# Reading a helical interface, one substitution at a time

The target is an SRPBCC family protein from Pseudomonadota, and the binder is a 77-residue minibinder. No laboratory measurements stand behind what follows: the structures and the binding effects are all computational predictions.

Target sequence: MAEVVLKRIVNVSIETAWDIWDDYGNIANFHPLLSGSHVLEESGGESTGLGCKRVCEFKDGKNYLKEEIIAYEPYQKIVINVYESTMPLKEAKAIITFNALHPYSTEVTFTMQFIPKMGLLGKMITPLMKMQFSKMLGQMMDAFADYAHGVDKKAA

Starting binder sequence: MTPEERENLERAKELLRLLAEYLQRSADGPDPELGNRLFLNGQRVIYHVSIGEATPEDEREYEELIAILRRKIAAMD

Here is the predicted structure of the unmutated complex.
């Protein structure tokens, strides 16, 4: 299992940071590579929470991820399983954790865990996939921080 | 290993080699559109070619990425 870890400290409350990620069908509001996203299957009539499924559609119109929340701890942790993808992944999970440093300072950690489908090439390709994920997820986390700061200003 | 299986693996290795060289030699500012295309498509194409299951779309992307990467790398020399 390969792993990539991204951390950002954002100048918003933990509630604000949580609410952005908890708005499960709207990740495309900040994710720079997505053209759209929406909830595929609600959790007990809600558009978030354990068992909620979404699709994330990439701007090229060809690539996508379908994802399910498999662990849900409000204001602390969301674990998301990628159960269908156009990328060659045998397994993939995103783990998002939230840590209040101060009332208006939150550390958000995004951990991507994955097993590539690569057979004989697996050892050669995994370091490259880690590099590519690190770059893409870094862009996403920077965009999340910018989005969070803009949302907090409006709500003030 | 059959000759066909060997050819599939060698084709996949060539794209992998170019991808690795490009990513390693790109400072913090490669073409972001190319970077996204390599992220989304490159691994899939490498995989499908390697196992002999490349679709016609995969074959087109394989040839385009090979040509693009060779050109980009040559420009770095």
């Amino acid at each position: 299992m390969a792993e990539v870890v991204l951390k950002r400290i954002v100048n918003v409350s933990i509630e604000t940071a949580w609410d952005i990620w908890d708005d499960y069908g709207n990740i495309a509001n900040f994710h720079p590579l997505l053209s759209g996203s929406h909830v595929l299957e609600e959790s007990g009539g809600e558009s978030t929470g354990l068992g909620c499924k979404r699709v994330c559609e990439f701007k090229d119109g060809k690539n996508y991820l379908k994802e399910e929340i498999i662990a849900y701890e409000p204001y602390q942790k969301i674990v998301i399983n990628v159960y269908e993808s156009t990328m060659p992944l045998k397994e993939a999970k995103a783990i998002i954790t939230f840590n209040a440093l101060h009332p208006y300072s939150t550390e958000v950690t995004f951990t991507m865990q994955f097993i590539p489908k690569m057979g004989l090439l697996g050892k050669m390709i995994t370091p490259l996939m880690k590099m590519q994920f690190s770059k893409m997820l870094g862009q996403m986390m920077d965009a999340f921080a910018d989005y969070a700061h803009g949302v907090d200003k409006k709500a003030a | 290993m059959t000759p066909e299986e060997r050819e599939n693996l060698e084709r996949a290795k060539e794209l992998l080699r170019l991808l690795a060289e490009y990513l390693q030699r790109s400072a913090d500012g490669p073409d972001p559109e190319l970077g996204n295309r390599l992220f989304l498509n490159g691994q899939r194409v490498i995989y499908h070619v390697s196992i002999g299951e490349a679709t016609p779309e995969d074959e087109r992307e394989y040839e385009e990425l090979i040509a693009i990467l060779r050109r980009k790398i040559a420009a770095m020399d």

## Helix 1 and the Y47 contact

Q: The first mutant carries two substitutions, L19Y and Y47F. L19, on the binder's helix 1, has only a marginal contact with the target's Q132. Y47, on helix 2, packs against the target's P88, K117 and M118. Would the pair be a gain or a loss for binding to the target?

A: Neither one; predicted binding is about the same, and the starting design remains the current lead. In the model, Y19 packs on the target's L128 and hydrogen-bonds to Q132, while F47 keeps all three of Y47's neighbors. Phenylalanine is still a flat aromatic ring, so the hydroxyl of Y47 may matter little. The two substitutions arrive together, though, so one could be masking the other.

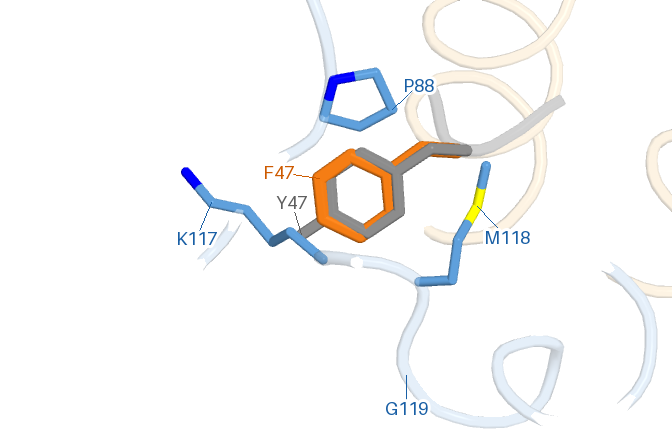
Close-up of Y47F, with the old side chain in gray, the new one in orange and the target's P88, K117, M118 and G119 in blue. In every panel, a dashed line is a polar contact in that particular model; some don't hold up in repeat predictions, and the text doesn't count them.

Q: R17 sits on helix 1 and makes no steady contact with the target. I'm worried R17K might wreck binding. Should I be?

A: No, it seems to leave predicted binding alone, and the current lead stays as it was. K17 makes no steady contact either. Both side chains are long and positively charged, so this is probably a swap of like for like at a spot the target hardly senses.

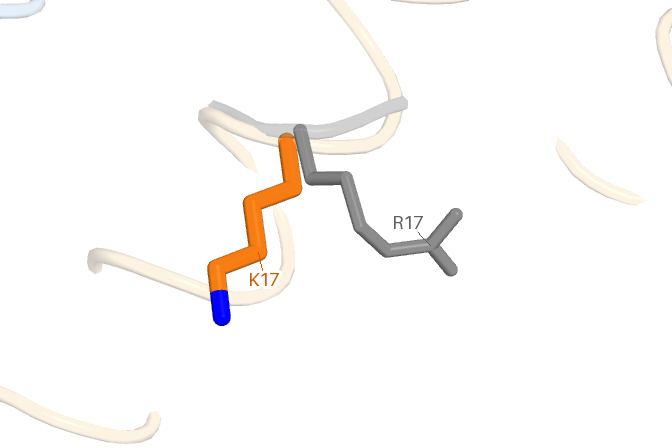
Close-up of R17K, where no target residue lies close enough to be drawn.

Q: Return to Y47, which packs on the target's P88, K117 and M118. Does Y47A compromise binding relative to the current lead?

A: Yes, binding is predicted to be worse, and the substitution is not kept. A47 reaches only P88, and the binder's Q43 loses its packing on the target's M118 and I125. The likely reason is size: alanine is too small to replace the ring. Set beside the Y47F pair, this suggests that the aromatic ring counts for more here than the hydroxyl.

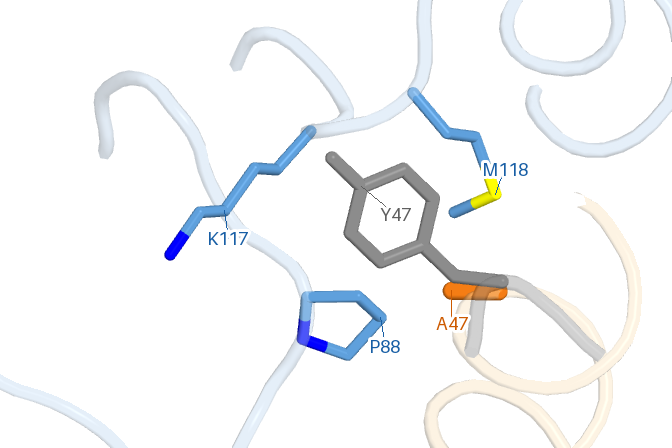
Close-up of Y47A, with the target's P88, K117 and M118.

## Position 40 and the start of helix 2

Q: The next mutant combines Q24F and L40W. Q24, near the end of helix 1, has no steady target contact. L40, on helix 2, packs on the target's F58 and N63. Where does this variant stand relative to the current lead in binding the target?

A: Ahead of it, by prediction, so both substitutions are carried forward and this mutant becomes the current lead. W40 keeps F58 and N63 and adds the target's Y64, L65, T86 and M87. F24 now packs on the target's M131. Larger hydrophobic side chains probably cover more of the target's nonpolar surface, but the pair alone can't say which substitution contributes more.

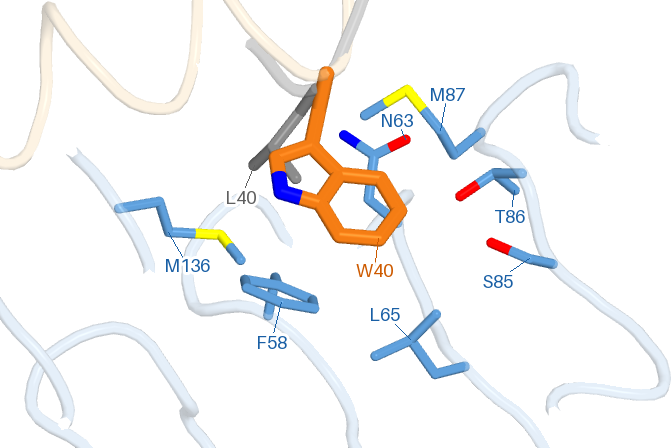
Close-up of L40W, with the target's F58, N63, L65, S85, T86, M87 and M136.

Q: Now A27Q and N36Q are made together. A27, in the loop after helix 1, has no steady target contact. N36, on helix 2, packs on the target's L33. Is predicted binding preserved, improved or reduced?

A: Reduced, so neither substitution is kept. Q36 still packs on L33 and even adds the target's F58, while Q27 touches nothing steadily. The binder's W40 loses its contact with the target's Y64. These contacts don't settle the matter, and the pair doesn't show which substitution is responsible.

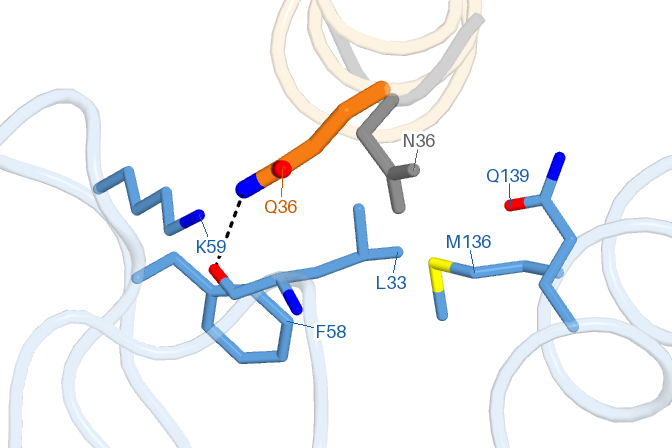
Close-up of N36Q, with the target's L33, F58, K59, M136 and Q139.

Q: Consider W40M. In the current lead, W40 packs on the target's F58, N63, Y64, L65, T86 and M87. Does the substitution raise, lower or preserve binding to the target?

A: It lowers it, by prediction, and W40 stays. M40 holds on to F58 and N63 alone. Methionine is hydrophobic but narrower than tryptophan, and it has no aromatic ring, so it probably covers less of this surface. The result also suggests that W40 contributes to the gain seen when it arrived with F24.

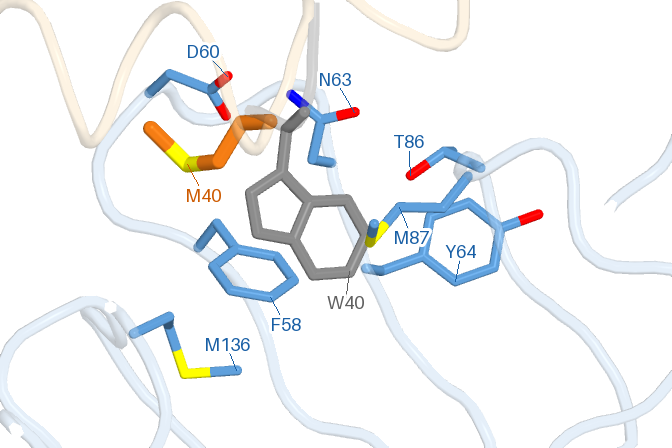
Close-up of W40M, with the target's F58, D60, N63, Y64, T86, M87 and M136.

## Polar and charged positions on helices 2 and 3

Q: N41, on helix 2, hydrogen-bonds to the target's N63. Would N41K be a gain or a loss for binding to the target?

A: A loss, and a large one by prediction; the current lead keeps N41. K41 makes no steady contact with the target, so the hydrogen bond to N63 disappears. The swap also puts a positive charge where there was a neutral side chain, close to a stretch of target that includes K59 and K62. Either change could plausibly hurt.

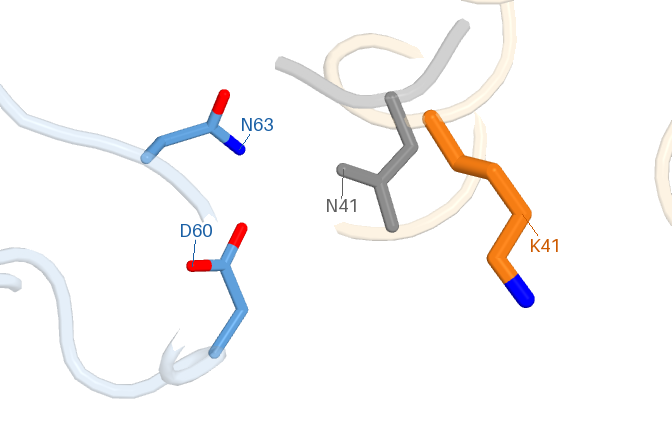
Close-up of N41K, with the target's D60 and N63.

Q: N36 packs on the target's L33, and this time N36Q is made by itself. I'm worried it might wreck binding. Should I be?

A: Yes, binding is predicted to worsen, and N36 is retained. Q36 still packs on L33, though the binder's W40 loses the target's Y64. Glutamine has the same polar group as asparagine on a longer, more flexible chain, which may suit this spot less well, but the contacts give no clear explanation. This mutant does show that N36Q is enough to lower the prediction without A27Q.

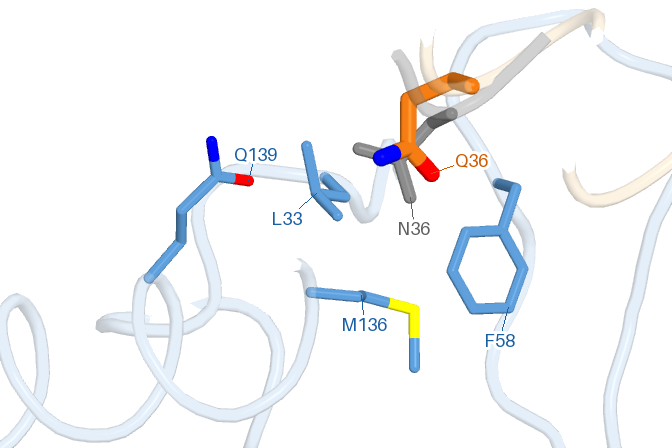
Close-up of N36Q on its own, with the target's L33, F58, M136 and Q139.

Q: E61 lies on helix 3 and has no steady target contact in the current lead. Does E61L compromise binding relative to that lead?

A: Yes, the prediction is worse, and E61 stays. L61 doesn't touch the target steadily either, so direct contact can't explain the drop. Some contacts shift along helix 1, with the binder's L23 moving from the target's M131 to L128. One possible reason is lost charge: E61 is negative, and the target's nearby K62 is positive.

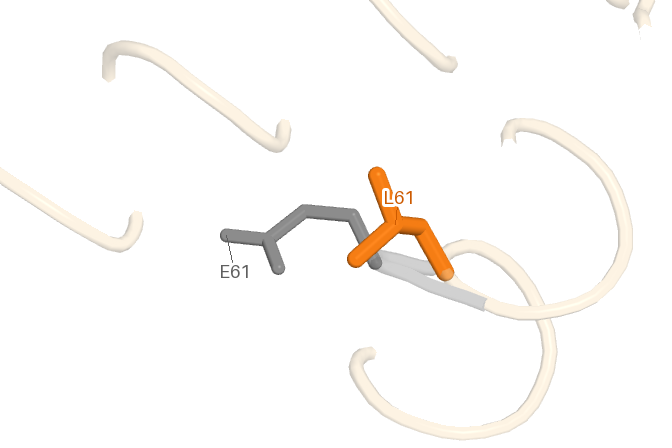
Close-up of E61L, where no target residue lies close enough to be drawn.

## The target's 119–121 loop and its surroundings

Q: S50, on helix 2, only grazes the target's G119, L120 and L121. Where does the S50E variant stand relative to the current lead in binding the target?

A: Behind it, by prediction, so S50 remains. That may surprise you, because E50 packs on all three residues and its side chain hydrogen-bonds to the backbone of L120 and L121. Elsewhere, the binder's N36 loses the target's L33 and W40 loses Y64. A charged side chain beside two leucines may pay a cost that its new hydrogen bonds don't repay, but that is only an inference.

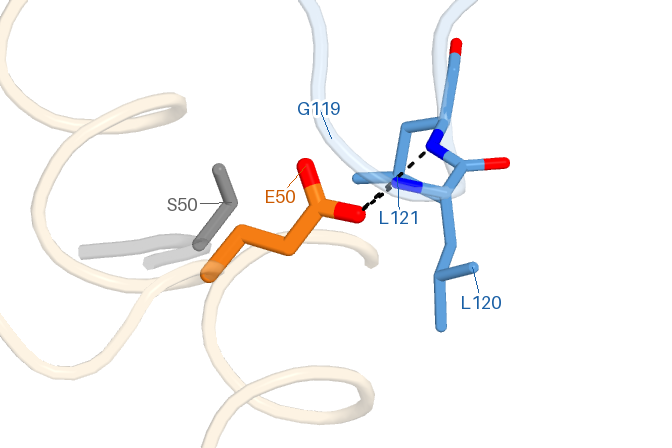
Close-up of S50E, with the target's G119, L120 and L121.

Q: A12, on helix 1, packs on the target's L121. Is predicted binding preserved, improved or reduced following A12W?

A: Reduced, and by a wide margin; A12 stays. W12 finds no steady contact with the target, and the binder's L9 and K13 both lose their packing on L121. The likely reason is bulk: a small residue fits against L121 here, and a tryptophan appears to push the neighboring contacts away.

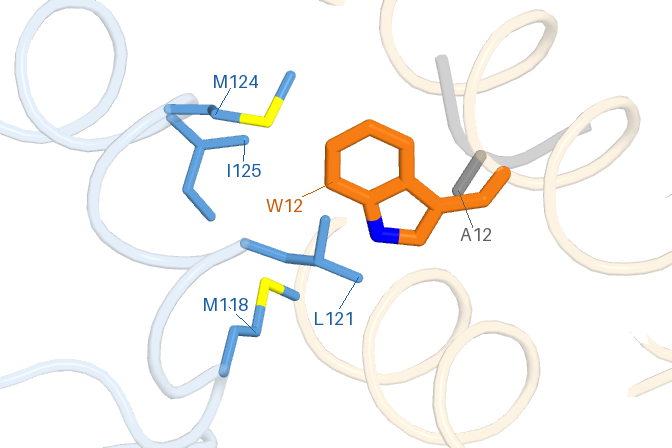
Close-up of A12W, with the target's M118, L121, M124 and I125.

Q: Consider A27Q, now made alone. A27, in the loop after helix 1, has no steady contact with the target. Does the substitution raise, lower or preserve binding?

A: It preserves it, by prediction, and the current lead is unchanged. Q27 makes no steady contact, which fits a quiet position. The binder's W40 again loses the target's Y64, just as it does with N36Q, yet here the prediction holds. Losing that one contact is therefore a poor explanation for the drop with N36Q.

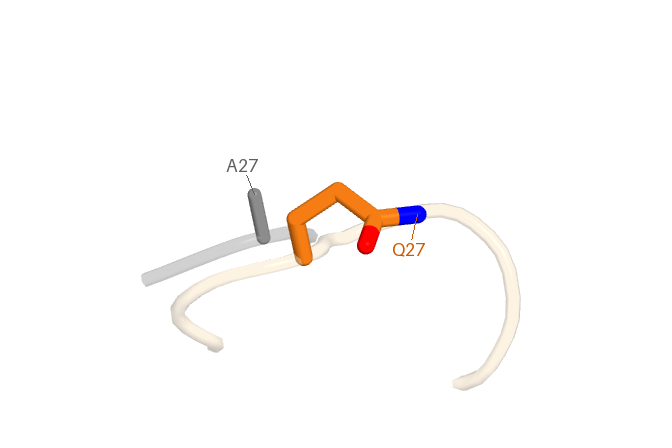
Close-up of A27Q, where no target residue lies close enough to be drawn.

Q: Two familiar substitutions now come together, W40M and S50E. W40 packs on the target's F58, N63, Y64, L65, T86 and M87, while S50 only brushes G119, L120 and L121. Would the pair be a gain or a loss for binding to the target?

A: A loss, by prediction, and neither is kept. M40 retains only F58 and N63. E50 packs on G119 and L121 and hydrogen-bonds through its side chain to the backbone of L120 and L121. Each substitution also lowers the prediction alone, so the new polar contacts evidently don't make up for the lost tryptophan.

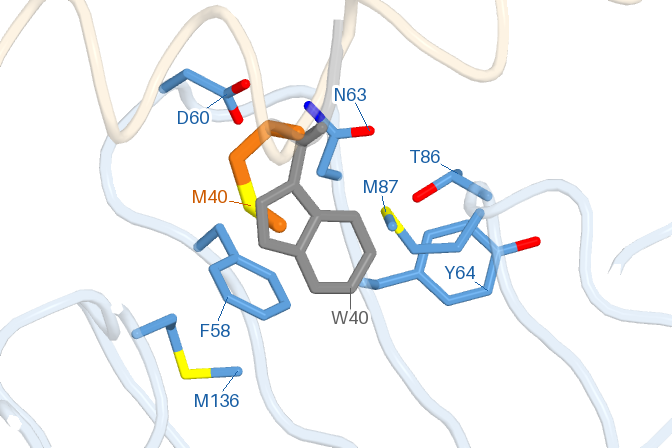
Close-up of W40M from the pair with S50E, with the target's F58, D60, N63, Y64, T86, M87 and M136.

Q: Next come L16Y and L38M. L16, on helix 1, packs on the target's L121, M124, I125 and L128. L38, on helix 2, has a backbone hydrogen bond to the target's Q132. I'm worried the pair might wreck binding. Should I be?

A: No, it seems to leave predicted binding alone, and the current lead doesn't change. Y16 keeps all four neighbors and adds a side-chain hydrogen bond to the backbone of M124. M38 keeps the bond to Q132, which comes from the backbone and so doesn't depend directly on the side chain. With two substitutions at once, small opposing effects could still be hidden.

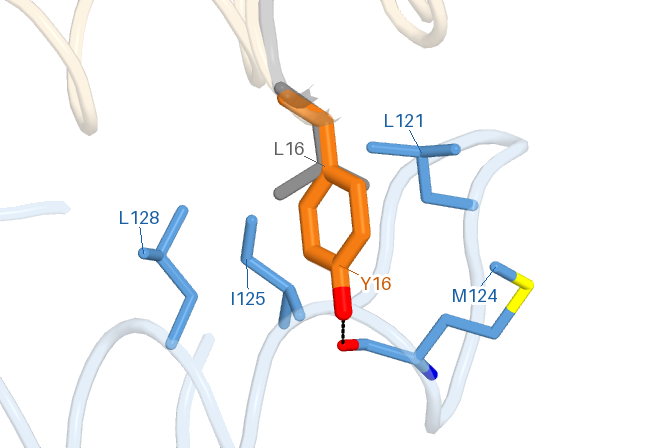
Close-up of L16Y, with the target's L121, M124, I125 and L128.

## Position 43 and the surface around position 40

Q: Q43, on helix 2, packs on the target's M87, P88, I125 and M129 and hydrogen-bonds to Q132. Does Q43R compromise binding relative to the current lead?

A: Yes, severely, by prediction, and Q43 stays for now. The modelling doesn't settle on a trustworthy placement for this mutant, so there are no new contacts to interpret. A reasonable inference is that a long, positively charged side chain suits these mostly nonpolar neighbors badly.

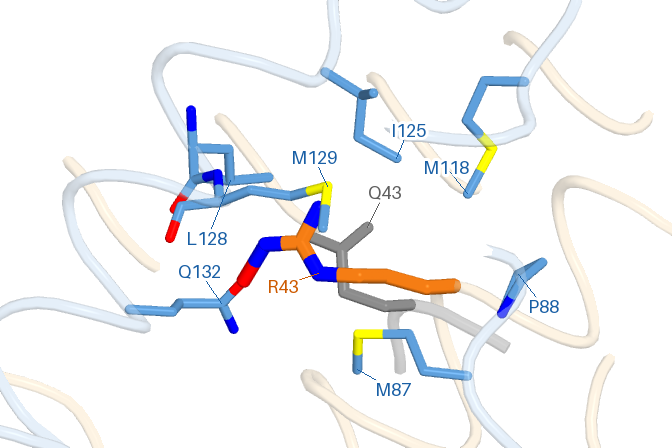
Close-up of Q43R, with the target's M87, P88, M118, I125, L128, M129 and Q132.

Q: The same Q43, with the same packing and the same hydrogen bond to Q132, is now replaced by serine. Where does the Q43S variant stand relative to the current lead in binding the target?

A: Ahead of it, by prediction, so Q43S joins Q24F and L40W in a new current lead. S43 touches only M87 and P88, and the hydrogen bond to Q132 is gone. The binder's F24 gains the target's P127 and L128. A small, neutral side chain probably crowds this spot less, though the contact changes alone don't prove it: E61L brings similar shifts along helix 1 and scores worse.

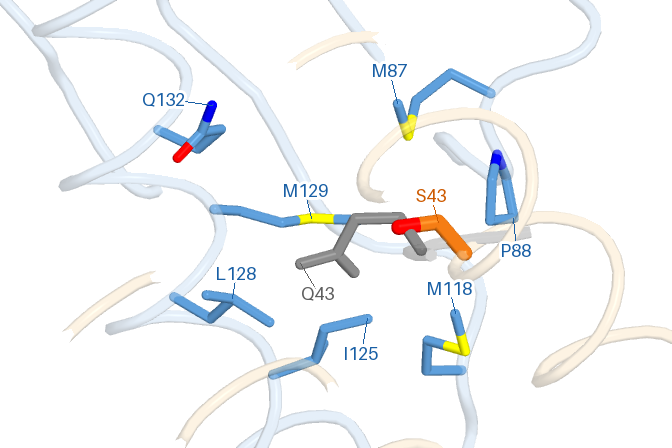
Close-up of Q43S, with the target's M87, P88, M118, I125, L128, M129 and Q132.

Q: In this new lead, A27 has a backbone hydrogen bond to the target's K135, and W40 packs on F58, N63, L65 and M87. Is predicted binding preserved, improved or reduced following A27Q and W40M together?

A: Preserved, so the current lead stands. Q27 keeps the backbone bond and packs on the target's M131. M40 keeps F58, N63 and M87, loses L65 and gains M136. The binder's N36 also picks up hydrogen bonds to the target's Q132 and Q139, which may offset what the tryptophan gave. W40M looks less costly beside S43 than it did beside Q43, but it isn't isolated here.

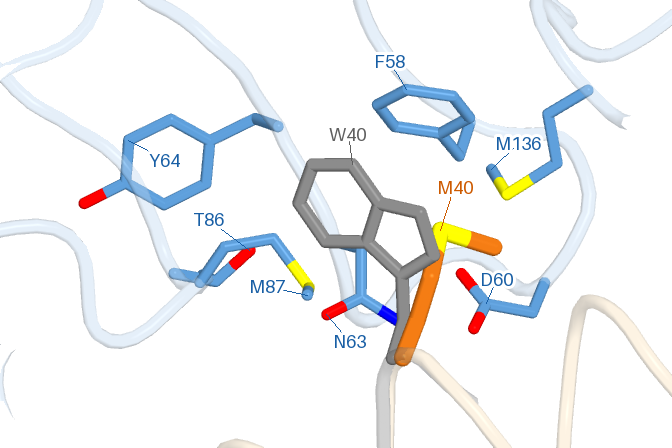
Close-up of W40M from the pair with A27Q, with the target's F58, D60, N63, Y64, T86, M87 and M136.

Q: Consider W40M with S50E in the current lead. W40 packs on the target's F58, N63, L65 and M87, and S50 barely meets L121. Does the pair raise, lower or preserve binding to the target?

A: It preserves it, by prediction, and neither substitution is adopted. M40 again packs on F58, N63, M87 and M136. E50 packs on G119 and L121, and its side chain hydrogen-bonds to the backbone of G119, L120 and L121. The same pair lowers the prediction when position 43 is glutamine, so the effect of a substitution seems to depend on the design around it.

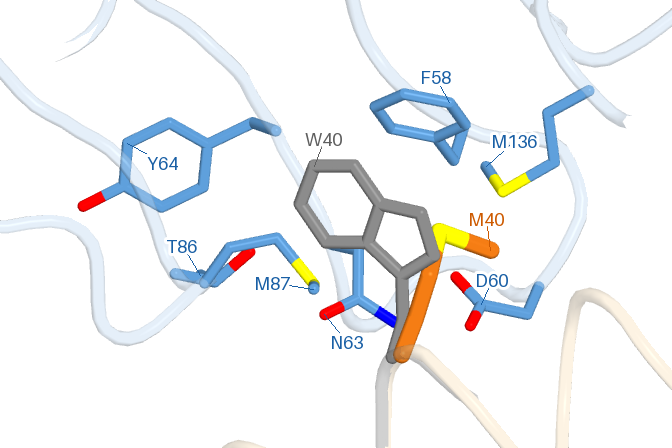
Close-up of W40M from the pair with S50E in the newer lead, with the target's F58, D60, N63, Y64, T86, M87 and M136.

## The whole interface

The overall best is the mutant carrying Q24F, L40W and Q43S, predicted to bind far better than the starting design.

Final binder sequence: MTPEERENLERAKELLRLLAEYLFRSADGPDPELGNRLFWNGSRVIYHVSIGEATPEDEREYEELIAILRRKIAAMD

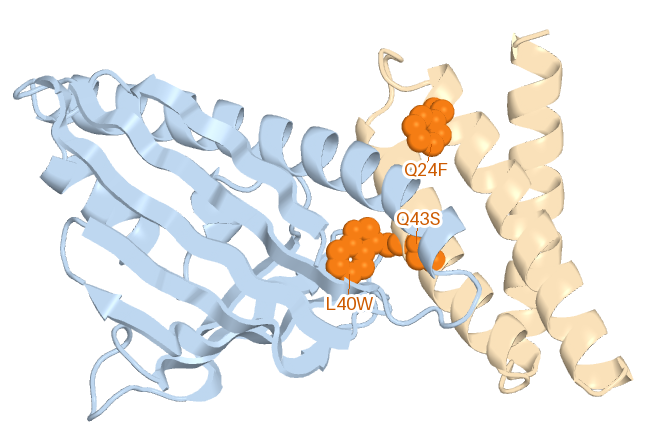
The whole final complex, with the target in pale blue, the binder in pale orange and the side chains that differ from the start as orange spheres.

## What this target wants from a binder

The predictions favor a mostly hydrophobic binder face with a few well-placed polar groups. On helix 1, L9, L16, L19 and L23 lie along the target's 120–132 stretch, and F24 extends that contact, though its own share of the gain is never isolated. A12 should stay small, since tryptophan there is predicted to be very costly.

On helix 2, position 40 favors a broad aromatic side chain against F58, N63, L65 and M87. Methionine is predicted to be worse beside Q43, and holds level beside S43 only in company with another substitution. Position 47 wants an aromatic ring near P88, K117 and M118, and alanine falls short. Position 43 favors small and neutral serine over glutamine, and arginine is the choice to avoid.

Among the polar positions, N41 should keep its hydrogen bond to N63 and not become lysine. N36 is preferred to the longer glutamine, for reasons the contacts leave open. E61 is worth keeping: in the final model it forms a salt bridge with K62. At position 50, glutamate offers no predicted advantage, despite its extra hydrogen bonds.

That last case carries the broadest lesson. S50E adds contacts without improving the prediction, while Q43S gives some up and improves it. What a side chain brings in size and charge can matter more than how many neighbors it touches.